The target is an EthD domain-containing protein from Trichoderma.

Target sequence: MSNGQILLKRNPIFNDKDKDFYASWENEHGQQALPWALATGVVYYAQSNDPNFSTDDWDGAIEYNVDPSASTVANSPSREAASAAYYKEQILVDERRLFIGDASSHSKHVPGRTVSGKKVVMIENGRATRPIDERWVKLWQEYLDRYTSTQ

Starting minibinder sequence: MTELEKELKELLEELFPDDPEYIEKVLKMLKNFDDPEYYEKEVKEMIEVLKKLRKSKKNKKNKKRKFRRYLRQKYFFFYYKFFPFN

A model of the two together, with the target as the first chain:
């Protein structure tokens, strides 16, 4: 199933700081997202860092595939709540640092294969392509514990 | 608003009348789709999903849950940008 691509625009604090922007996106934000994305059923996730694809000065893109059968949070309201909370409190906060403005300002959904060029594949065949920083594994587990535990 | 967009909005209002904020978020997310042919294809598919939900015997909460699951599966990362509380 094709999910298209999402074009992204950087926060102006990264103007003329390509190395810093792409490193932060790949190695901080991308890592932060991995335990969460895997749990929610993402089986393929790649970041596109080709500066030449730009339309209206877009800085990159992501593409991904979701397999609902790979999800460990689907059909569990408490785990879905944990997923939403992790996104809201962790991933979204870092998006505000990394990308310009809100979703309407920094993102656009486009057909698959719109963006070409080099890609950094973060998840392939339902597995992370590199070791996941334990900081984010533990943090994701803390969210799961918080929302699936009845205190 | 195109005729296709009007049909989509009417279906959303028919199925989810008690949640106008949800309807507005769906429409807002779609405003960030580019390429008219891609937009039209995606809206048509969404209309078909809603028509199937309208015909089903499921209660209102189950219909909303099914539609939310459809959006999350299909638009995953983009979905969360517009629906961080679901």
């Amino acid at each position: 199933m094709s999910n298209g691509q999402i074009l992204l625009k950087r926060n102006p604090i990264f103007n003329d700081k390509d190395k810093d922007f792409y490193a932060s996106w790949e190695n901080e934000h991308g890592q932060q997202a991995l335990p969460w994305a895997l749990a929610t059923g993402v089986v393929y996730y790649a970041q596109s860092n080709d500066p030449n694809f730009s339309t209206d000065d877009w800085d990159g893109a992501i593409e991904y595939n979701v397999d609902p059968s790979a999800s460990t949070v689907a059909n569990s309201p408490s785990r879905e709540a944990a997923s939403a909370a992790y996104y809201k409190e962790q991933i979204l906060v870092d998006e505000r640092r990394l990308f310009i403005g809100d979703a309407s300002s920094h993102s656009k959904h486009v057909p698959g294969r719109t963006v070409s060029g080099k890609k950094v594949v973060m998840i392939e065949n339902g597995r992370a392509t590199r070791p996941i920083d334990e900081r984010w594994v533990k943090l994701w587990q803390e969210y799961l514990d918080r929302y699936t535990s009845t205190q | 608003m195109t005729e296709l967009e009007k049909e989509l909005k009417e279906l959303l209002e028919e199925l989810f009348p008690d949640d106008p904020e949800y309807i507005e978020k769906v429409l807002k997310m779609l405003k960030n789709f580019d390429d008219p042919e891609y937009y039209e294809k995606e809206v048509k598919e969404m209309i078909e999903v809603l028509k199937k939900l309208r015909k089903s015997k499921k209660n209102k909460k189950n219909k909303k849950r099914k539609f939310r699951r459809y959006l999350r599966q299909k638009y995953f990362f983009f979905y969360y940008k517009f629906f961080p509380f679901n």

All structures and outcomes here are computed predictions, and none has been measured in a laboratory.

## Variant 1: F33W/F77W

Binder Phe33, in a loop, rests against target His109, while helical Phe77 sits among target Trp36, Val42, Tyr45, Ile62 and Tyr64. With tryptophan at both positions, predicted affinity falls, and the starting design remains the running best.

Trp33 keeps its contact, and Trp77 trades target Val42 for Ala33 and Tyr87, but binder Tyr38 loses its hold on His109. The larger rings may disturb the fit nearby.

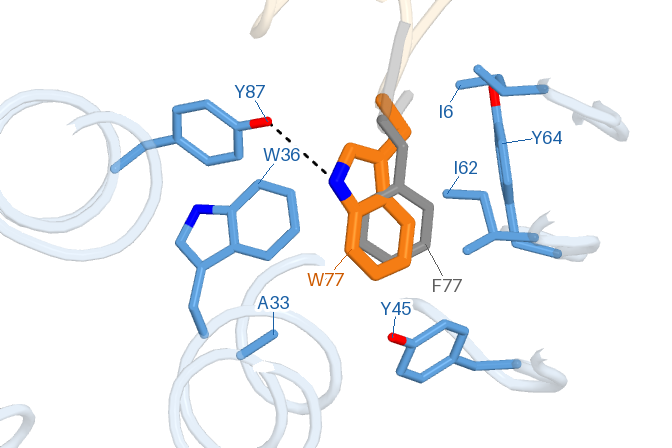
F77W near target Trp36, Tyr64 and Tyr87, with the old side chain gray, the new one orange and target residues blue. Each close-up shows one of several predicted models, with close polar atoms joined by dashes; the text goes by what most predictions agree on, which may be fewer bonds.

## Variant 2: N32V/Y75N

Binder Asn32 hydrogen-bonds to the target backbone at Ser104, Ser107 and His109. Tyr75 lies against His109 and bonds through its backbone to target Tyr64. Predicted affinity falls sharply, and the model cannot place the binder with confidence.

Valine lacks asparagine's hydrogen-bonding amide, and asparagine lacks tyrosine's ring. Either loss could be responsible.

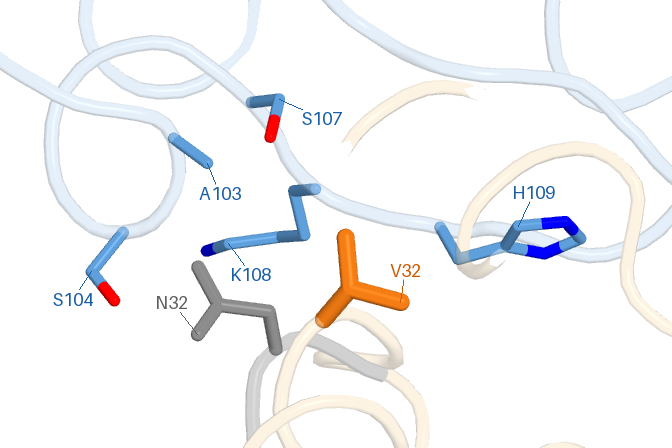
N32V overlaid on the earlier pose, near target Ser104, Ser107 and His109.

## Variant 3: K28Y/F76W

Binder Lys28 only grazes target Ser104, whereas Phe76 covers target Trp36, Thr40, Val42, Tyr64 and Val66. The substitutions bring a fall in predicted affinity.

Tyr28 finds no steady partner. Trp76 adds target Ala37 and a hydrogen bond to Thr40, but binder Asn32 leaves Ser104 and Tyr38 loses its bond to His109. The local gain may cost a better fit elsewhere.

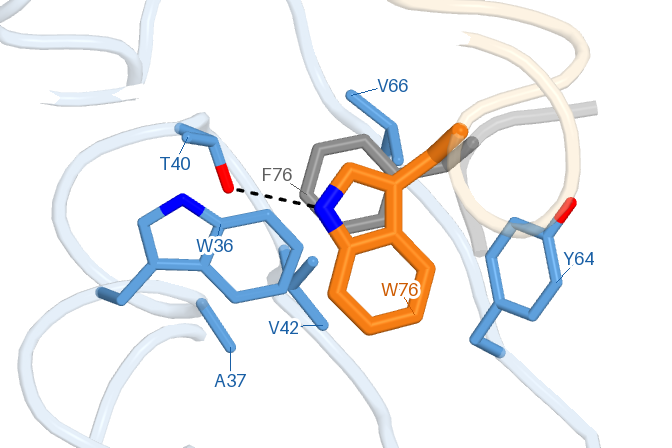
F76W among target Trp36, Ala37, Thr40 and Val42.

## Variant 4: Q73F/F78K

In the binder's last helix, Gln73 touches target Pro68, and Phe78 nestles against target Ile6, Ser107, Lys108 and His109. Predicted affinity falls steeply, leaving no reliable pose.

Lysine would replace a packed ring with a positive charge near target Lys108, a plausible penalty, although Q73F may contribute.

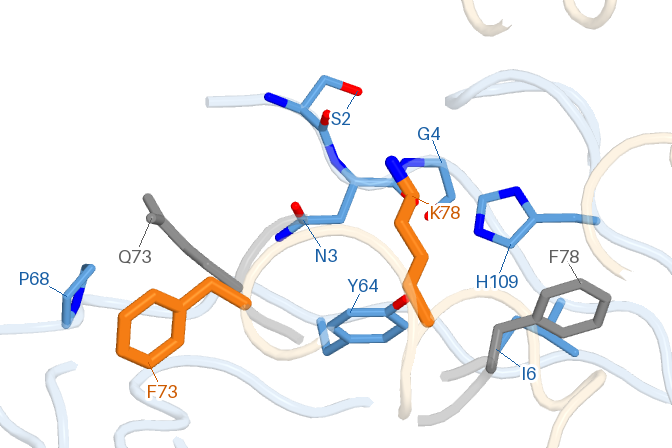
F78K and Q73F overlaid on the earlier pose, near target Ile6, Pro68 and His109.

## Variant 5: F76G/P84A

Binder Phe76 covers the patch around target Trp36 and Val66, and Pro84, in the final loop, leans on target Tyr87. Predicted affinity is about unchanged, and the running best stays.

Gly76 scarcely reaches the target, while Ala84 touches Tyr87 and Lys88, and binder Tyr80 picks up target Ala84. Despite its broad footprint, the Phe76 ring seems dispensable, unless P84A offsets its loss.

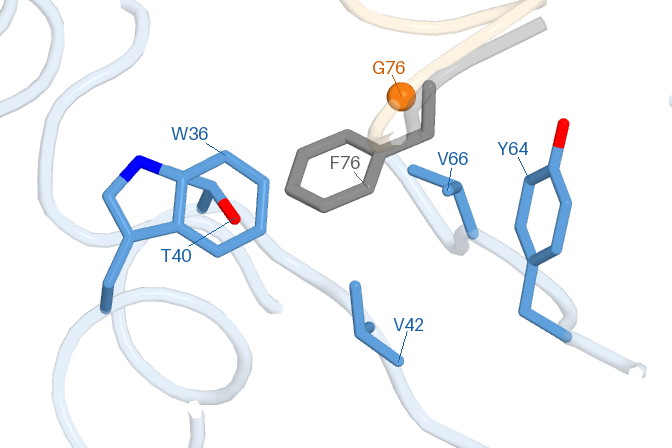
F76G beside target Trp36, Val42, Tyr64 and Val66.

## Variant 6: F33S/F76G

Binder Phe76 again gives up its packing around target Trp36, now together with Phe33, which contacts target His109. This time predicted affinity falls.

Ser33 bonds to the His109 backbone, but binder Asp34 loses its own backbone bond there and Asn32 leaves target Ser104. Since F76G was tolerated alongside P84A, serine's disturbance of this loop is the likelier cause.

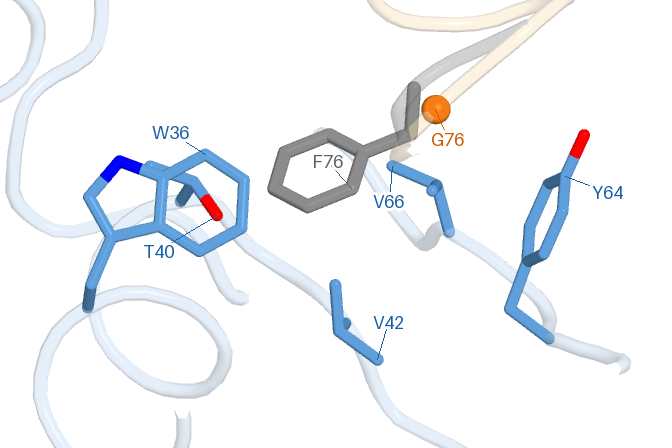
F76G with target Thr40, Tyr64 and Val66.

## Variant 7: K81P/F82H

Binder Lys81 forms a salt bridge with target Glu95, hydrogen-bonds to His106 and lies along Ala103 and Ser107. Its neighbor Phe82 also touches Ala103. The fall in predicted affinity is large, and no dependable complex emerges.

Proline removes the charge and may break the helix, while histidine offers a more polar face to the target's alanine.

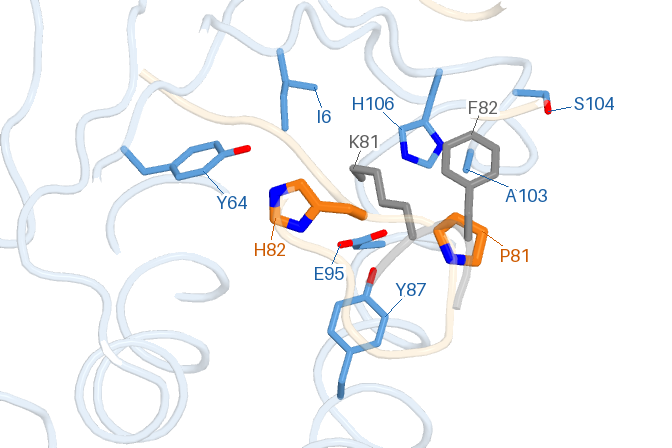
K81P and F82H overlaid on the earlier pose, near target Glu95, Ala103 and His106.

## Variant 8: K81E/F82T

The same binder pair changes again: Lys81, the partner of target Glu95, and Phe82, which covers target Ala103. Predicted affinity falls heavily, with the binder's placement uncertain.

Glutamate suits a helix but would probably repel Glu95, and threonine offers much less packing surface than phenylalanine. The two effects cannot be separated.

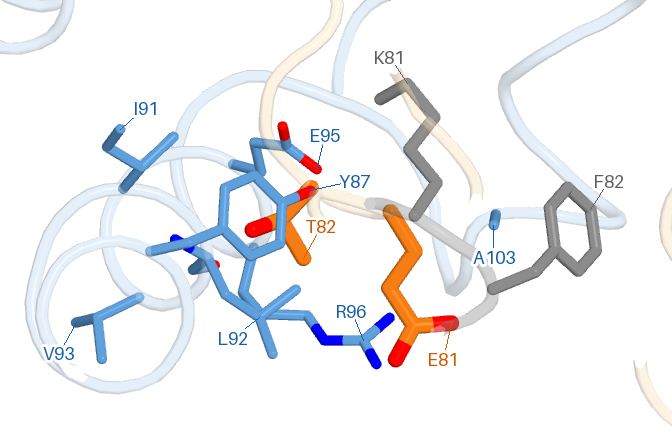
K81E and F82T overlaid on the earlier pose, near target Glu95, Arg96 and Ala103.

## Variant 9: Y75N/F78L

Binder Tyr75 and Phe78 both press on target His109, with Phe78 also reaching Ile6, Ser107 and Lys108. Replacing them makes predicted affinity fall sharply, and the model settles on no trustworthy arrangement.

Leucine is still hydrophobic, but the pair of mutations strips both rings from His109, which may need flat surfaces against it.

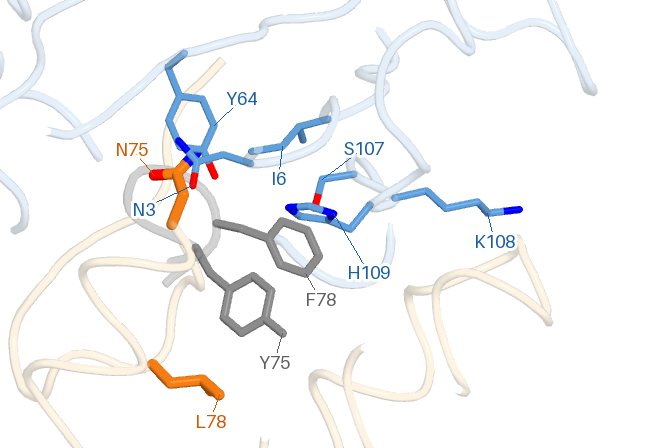
Y75N and F78L overlaid on the earlier pose, near target Ile6, Tyr64 and His109.

## Variant 10: L15M/F78I

Binder Leu15, in the first helix, has no lasting target contact, while Phe78 spans target Ile6 and the strand from Ser107 to His109. A large fall in predicted affinity follows.

Met15 stays off the interface, and Ile78 retains only His109. The branched side chain probably cannot cover what the ring did, though an effect of L15M on the fold is possible.

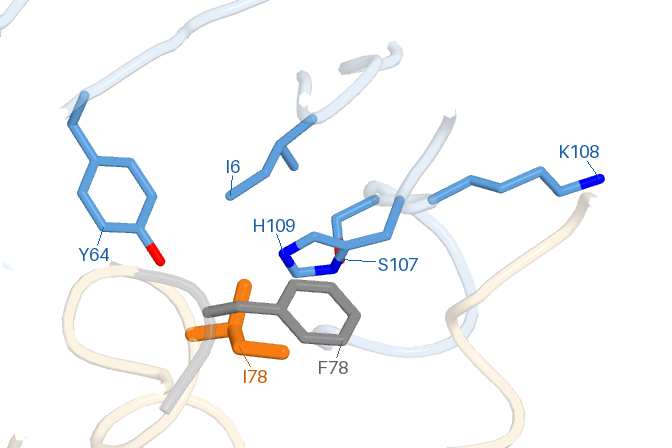
F78I beside target Ile6, Ser107, Lys108 and His109.

## Variant 11: Y38F/K81Y

Binder Tyr38, in the third helix, hydrogen-bonds to target His109 and packs against it, Val110 and Pro111. Lys81 pairs with target Glu95 and bonds to His106. Predicted affinity falls.

Phe38, lacking the hydroxyl, keeps only its packing on His109. Tyr81 lies against target Ile6, Leu8, Glu95 and Ser107, but this added surface apparently does not repay the lost polar interactions.

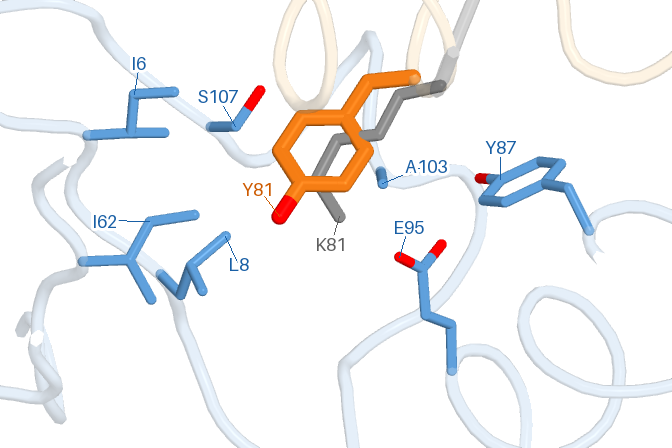
K81Y among target Ile6, Leu8, Glu95 and Ser107.

## Variant 12: F78M/F85K

Binder Phe78 fills the site between target Ile6 and His109, and Phe85, in the final loop, rests on target Lys88. Here predicted affinity falls a long way.

Met78 keeps Ile6 and His109 but lets go of Ser107 and Lys108, and Lys85 makes no steady contact. Thinner packing and repulsion between the lysines may both count.

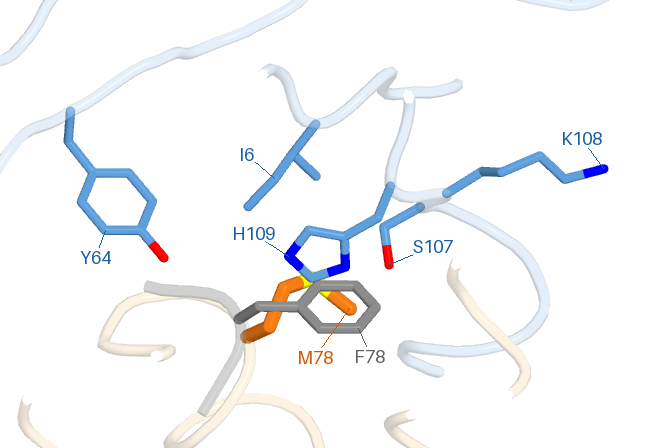
F78M near target Ile6, Ser107 and His109.

## Variant 13: Y75E/P84M

Binder Tyr75 contacts target His109 with its ring and Tyr64 with its backbone, while Pro84 touches target Tyr87. Predicted affinity falls steeply, and the docking becomes unreliable.

Proline has already proved replaceable by alanine, so suspicion rests more on trading the Tyr75 ring for a charge. The longer methionine could also fit poorly.

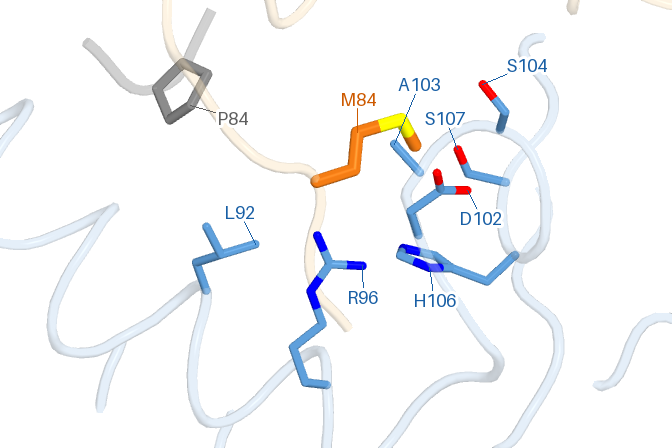
P84M overlaid on the earlier pose, near target Leu92, Arg96 and Ala103.

## Variant 14: F33I/F85D

Both binder phenylalanines sit in loops, Phe33 against target His109 and Phe85 against target Lys88. Predicted affinity rises, and this variant becomes the running best, carrying both mutations forward.

Asp85 forms a salt bridge with Lys88, Ile33 only brushes His109, and binder Phe82 gains target Ser104. Charge pairing is the likeliest explanation and fits the earlier result with Lys85, although neither mutation is tested alone.

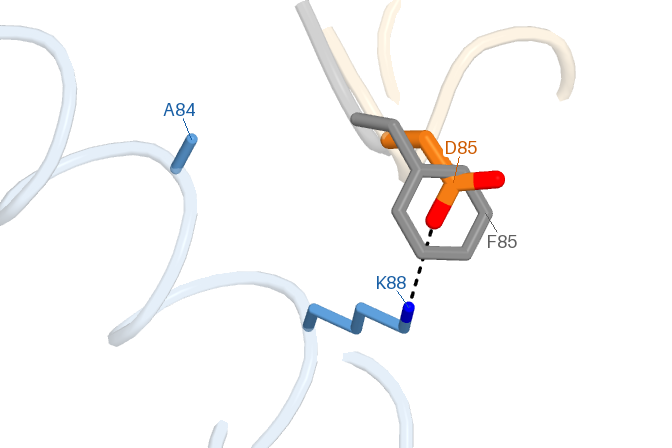
F85D with target Ala84 and Lys88.

## Variant 15: F78I/Y80M

In the new running best, binder Phe78 still spans target Ile6 to His109. Tyr80 packs against target Trp36 and Tyr87 and bonds to Tyr87 through its backbone. The changes make predicted affinity fall.

Met80 preserves those contacts, but Ile78 holds only Ile6. The shrunken footprint again points to position 78.

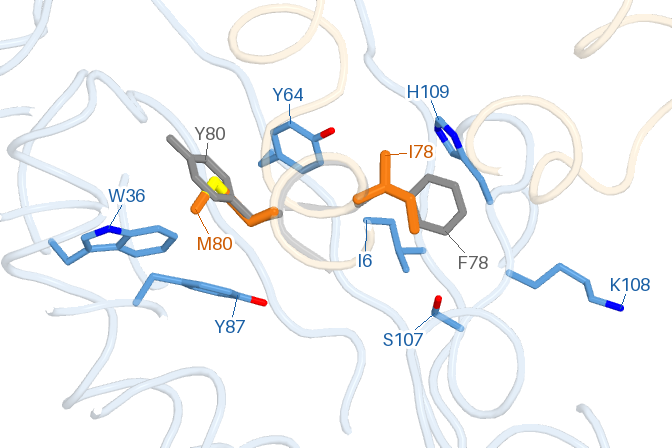
F78I and Y80M near target Ile6, Trp36, Tyr87 and His109.

## Variant 16: D34Y/K81H

Binder Asp34 shares a backbone hydrogen bond with target His109, and Lys81 bridges to target Glu95. Predicted affinity falls sharply, without a credible pose.

Histidine is shorter than lysine and mostly neutral, so it is unlikely to sustain the salt bridge. Tyrosine might also distort the loop at position 34.

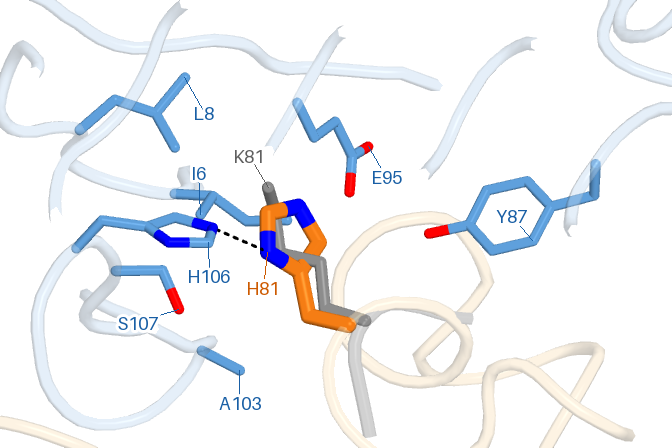
K81H near target Glu95, His106 and Ser107.

## Variant 17: R65F/R72I

Both arginines lie in the binder's last helix. Arg65 has no steady target partner, and Arg72 now only skims target Glu80. Predicted affinity rises, and both mutations join the running best.

Phe65 and Ile72 make only marginal contact, but binder Arg68 gains a salt bridge with Glu80. Thinning a crowd of positive charges may let it pair better, as the new side chains' own contacts explain little.

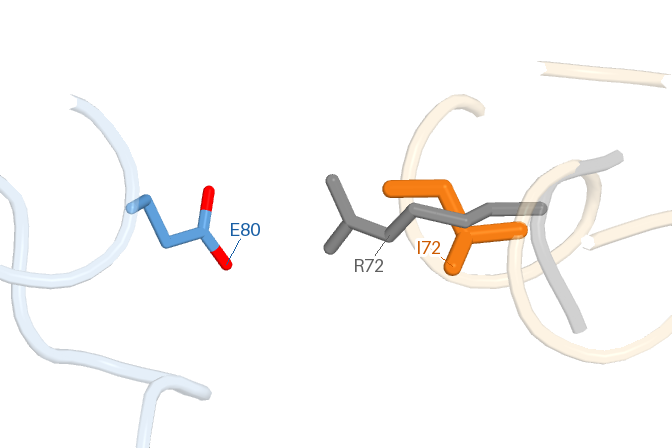
R72I with target Glu80.

## Variant 18: Y38I/Y75F

Binder Tyr38 hydrogen-bonds to target His109 and covers it, Val110 and Pro111. Tyr75 also lies on His109. The result is a large fall in predicted affinity.

Ile38 hardly reaches Pro111, and Phe75 shifts to target Met1 while keeping its backbone bond to Tyr64. Binder Gln73 and Lys74 also lose backbone bonds to target Asn3. Withdrawing both tyrosines from His109 probably loosens this side of the interface.

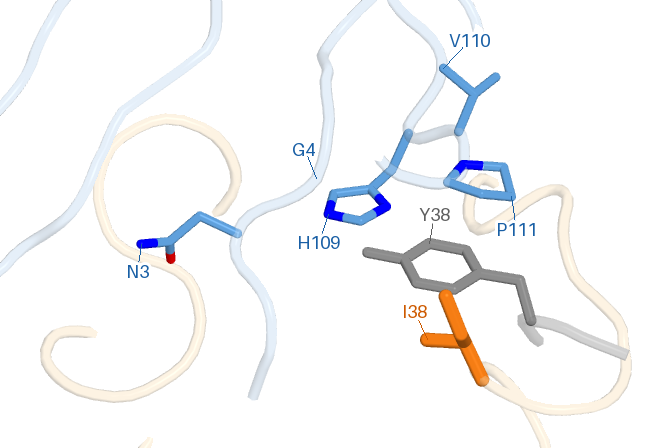
Y38I near target His109, Val110 and Pro111.

## Variant 19: D34E/F77P

Binder Asp34 bonds backbone to backbone with target His109, and Phe77 occupies the hydrophobic pocket around target Trp36 and Ile62. Predicted affinity falls heavily.

Glu34 gives up that bond and rests on target Lys108. Pro77 retains only Trp36 and Tyr64, and binder Tyr75 loses its backbone bond to Tyr64. Proline probably both underfills the pocket and distorts the helix.

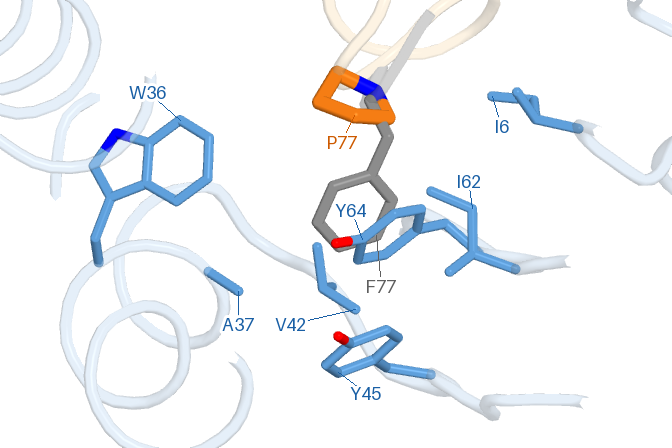
F77P among target Trp36, Val42, Tyr45, Ile62 and Tyr64.

## The final design

The best design overall is variant 17, which carries F33I/R65F/R72I/F85D. Its predicted affinity is far above that of the start, and its interface is modelled with confidence.

Final sequence: MTELEKELKELLEELFPDDPEYIEKVLKMLKNIDDPEYYEKEVKEMIEVLKKLRKSKKNKKNKKFKFRRYLIQKYFFFYYKFFPDN

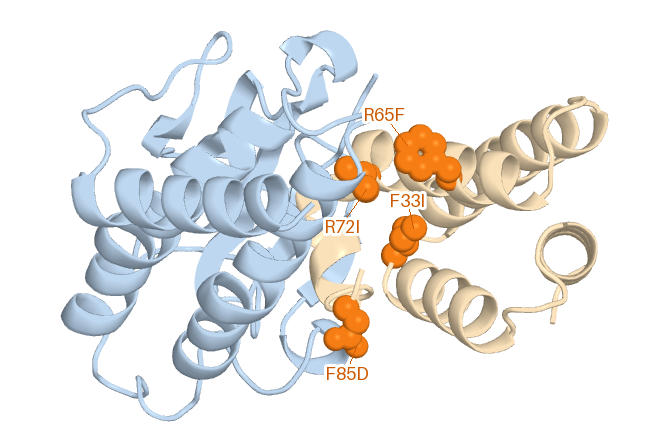
The final complex, with the target pale blue, the binder pale orange and side chains that differ from the start as orange spheres.

## What the target wants

Because mutations came in pairs, preferences at single positions remain inferences. The predictions favor an aromatic core on the binder's last helix, with Phe77 in the pocket by target Trp36 and Phe78 between target Ile6 and His109. Around His109 they favor binder Tyr38 and Tyr75, supported by hydrogen bonds from Asn32 and the Asp34 backbone. Binder position 76 looks more forgiving of a small residue, and position 33 needs no ring.

At the edges, the predictions favor complementary charges: binder Lys81 against target Glu95, Asp85 against Lys88, and Arg68 and Arg69 against Glu80, with uncharged residues at binder positions 65 and 72. They disfavor nonaromatic replacements for Phe78, any tested replacement for Lys81, proline in the binding helix, like charges facing each other, and larger rings that add local contacts while loosening the hold on His109.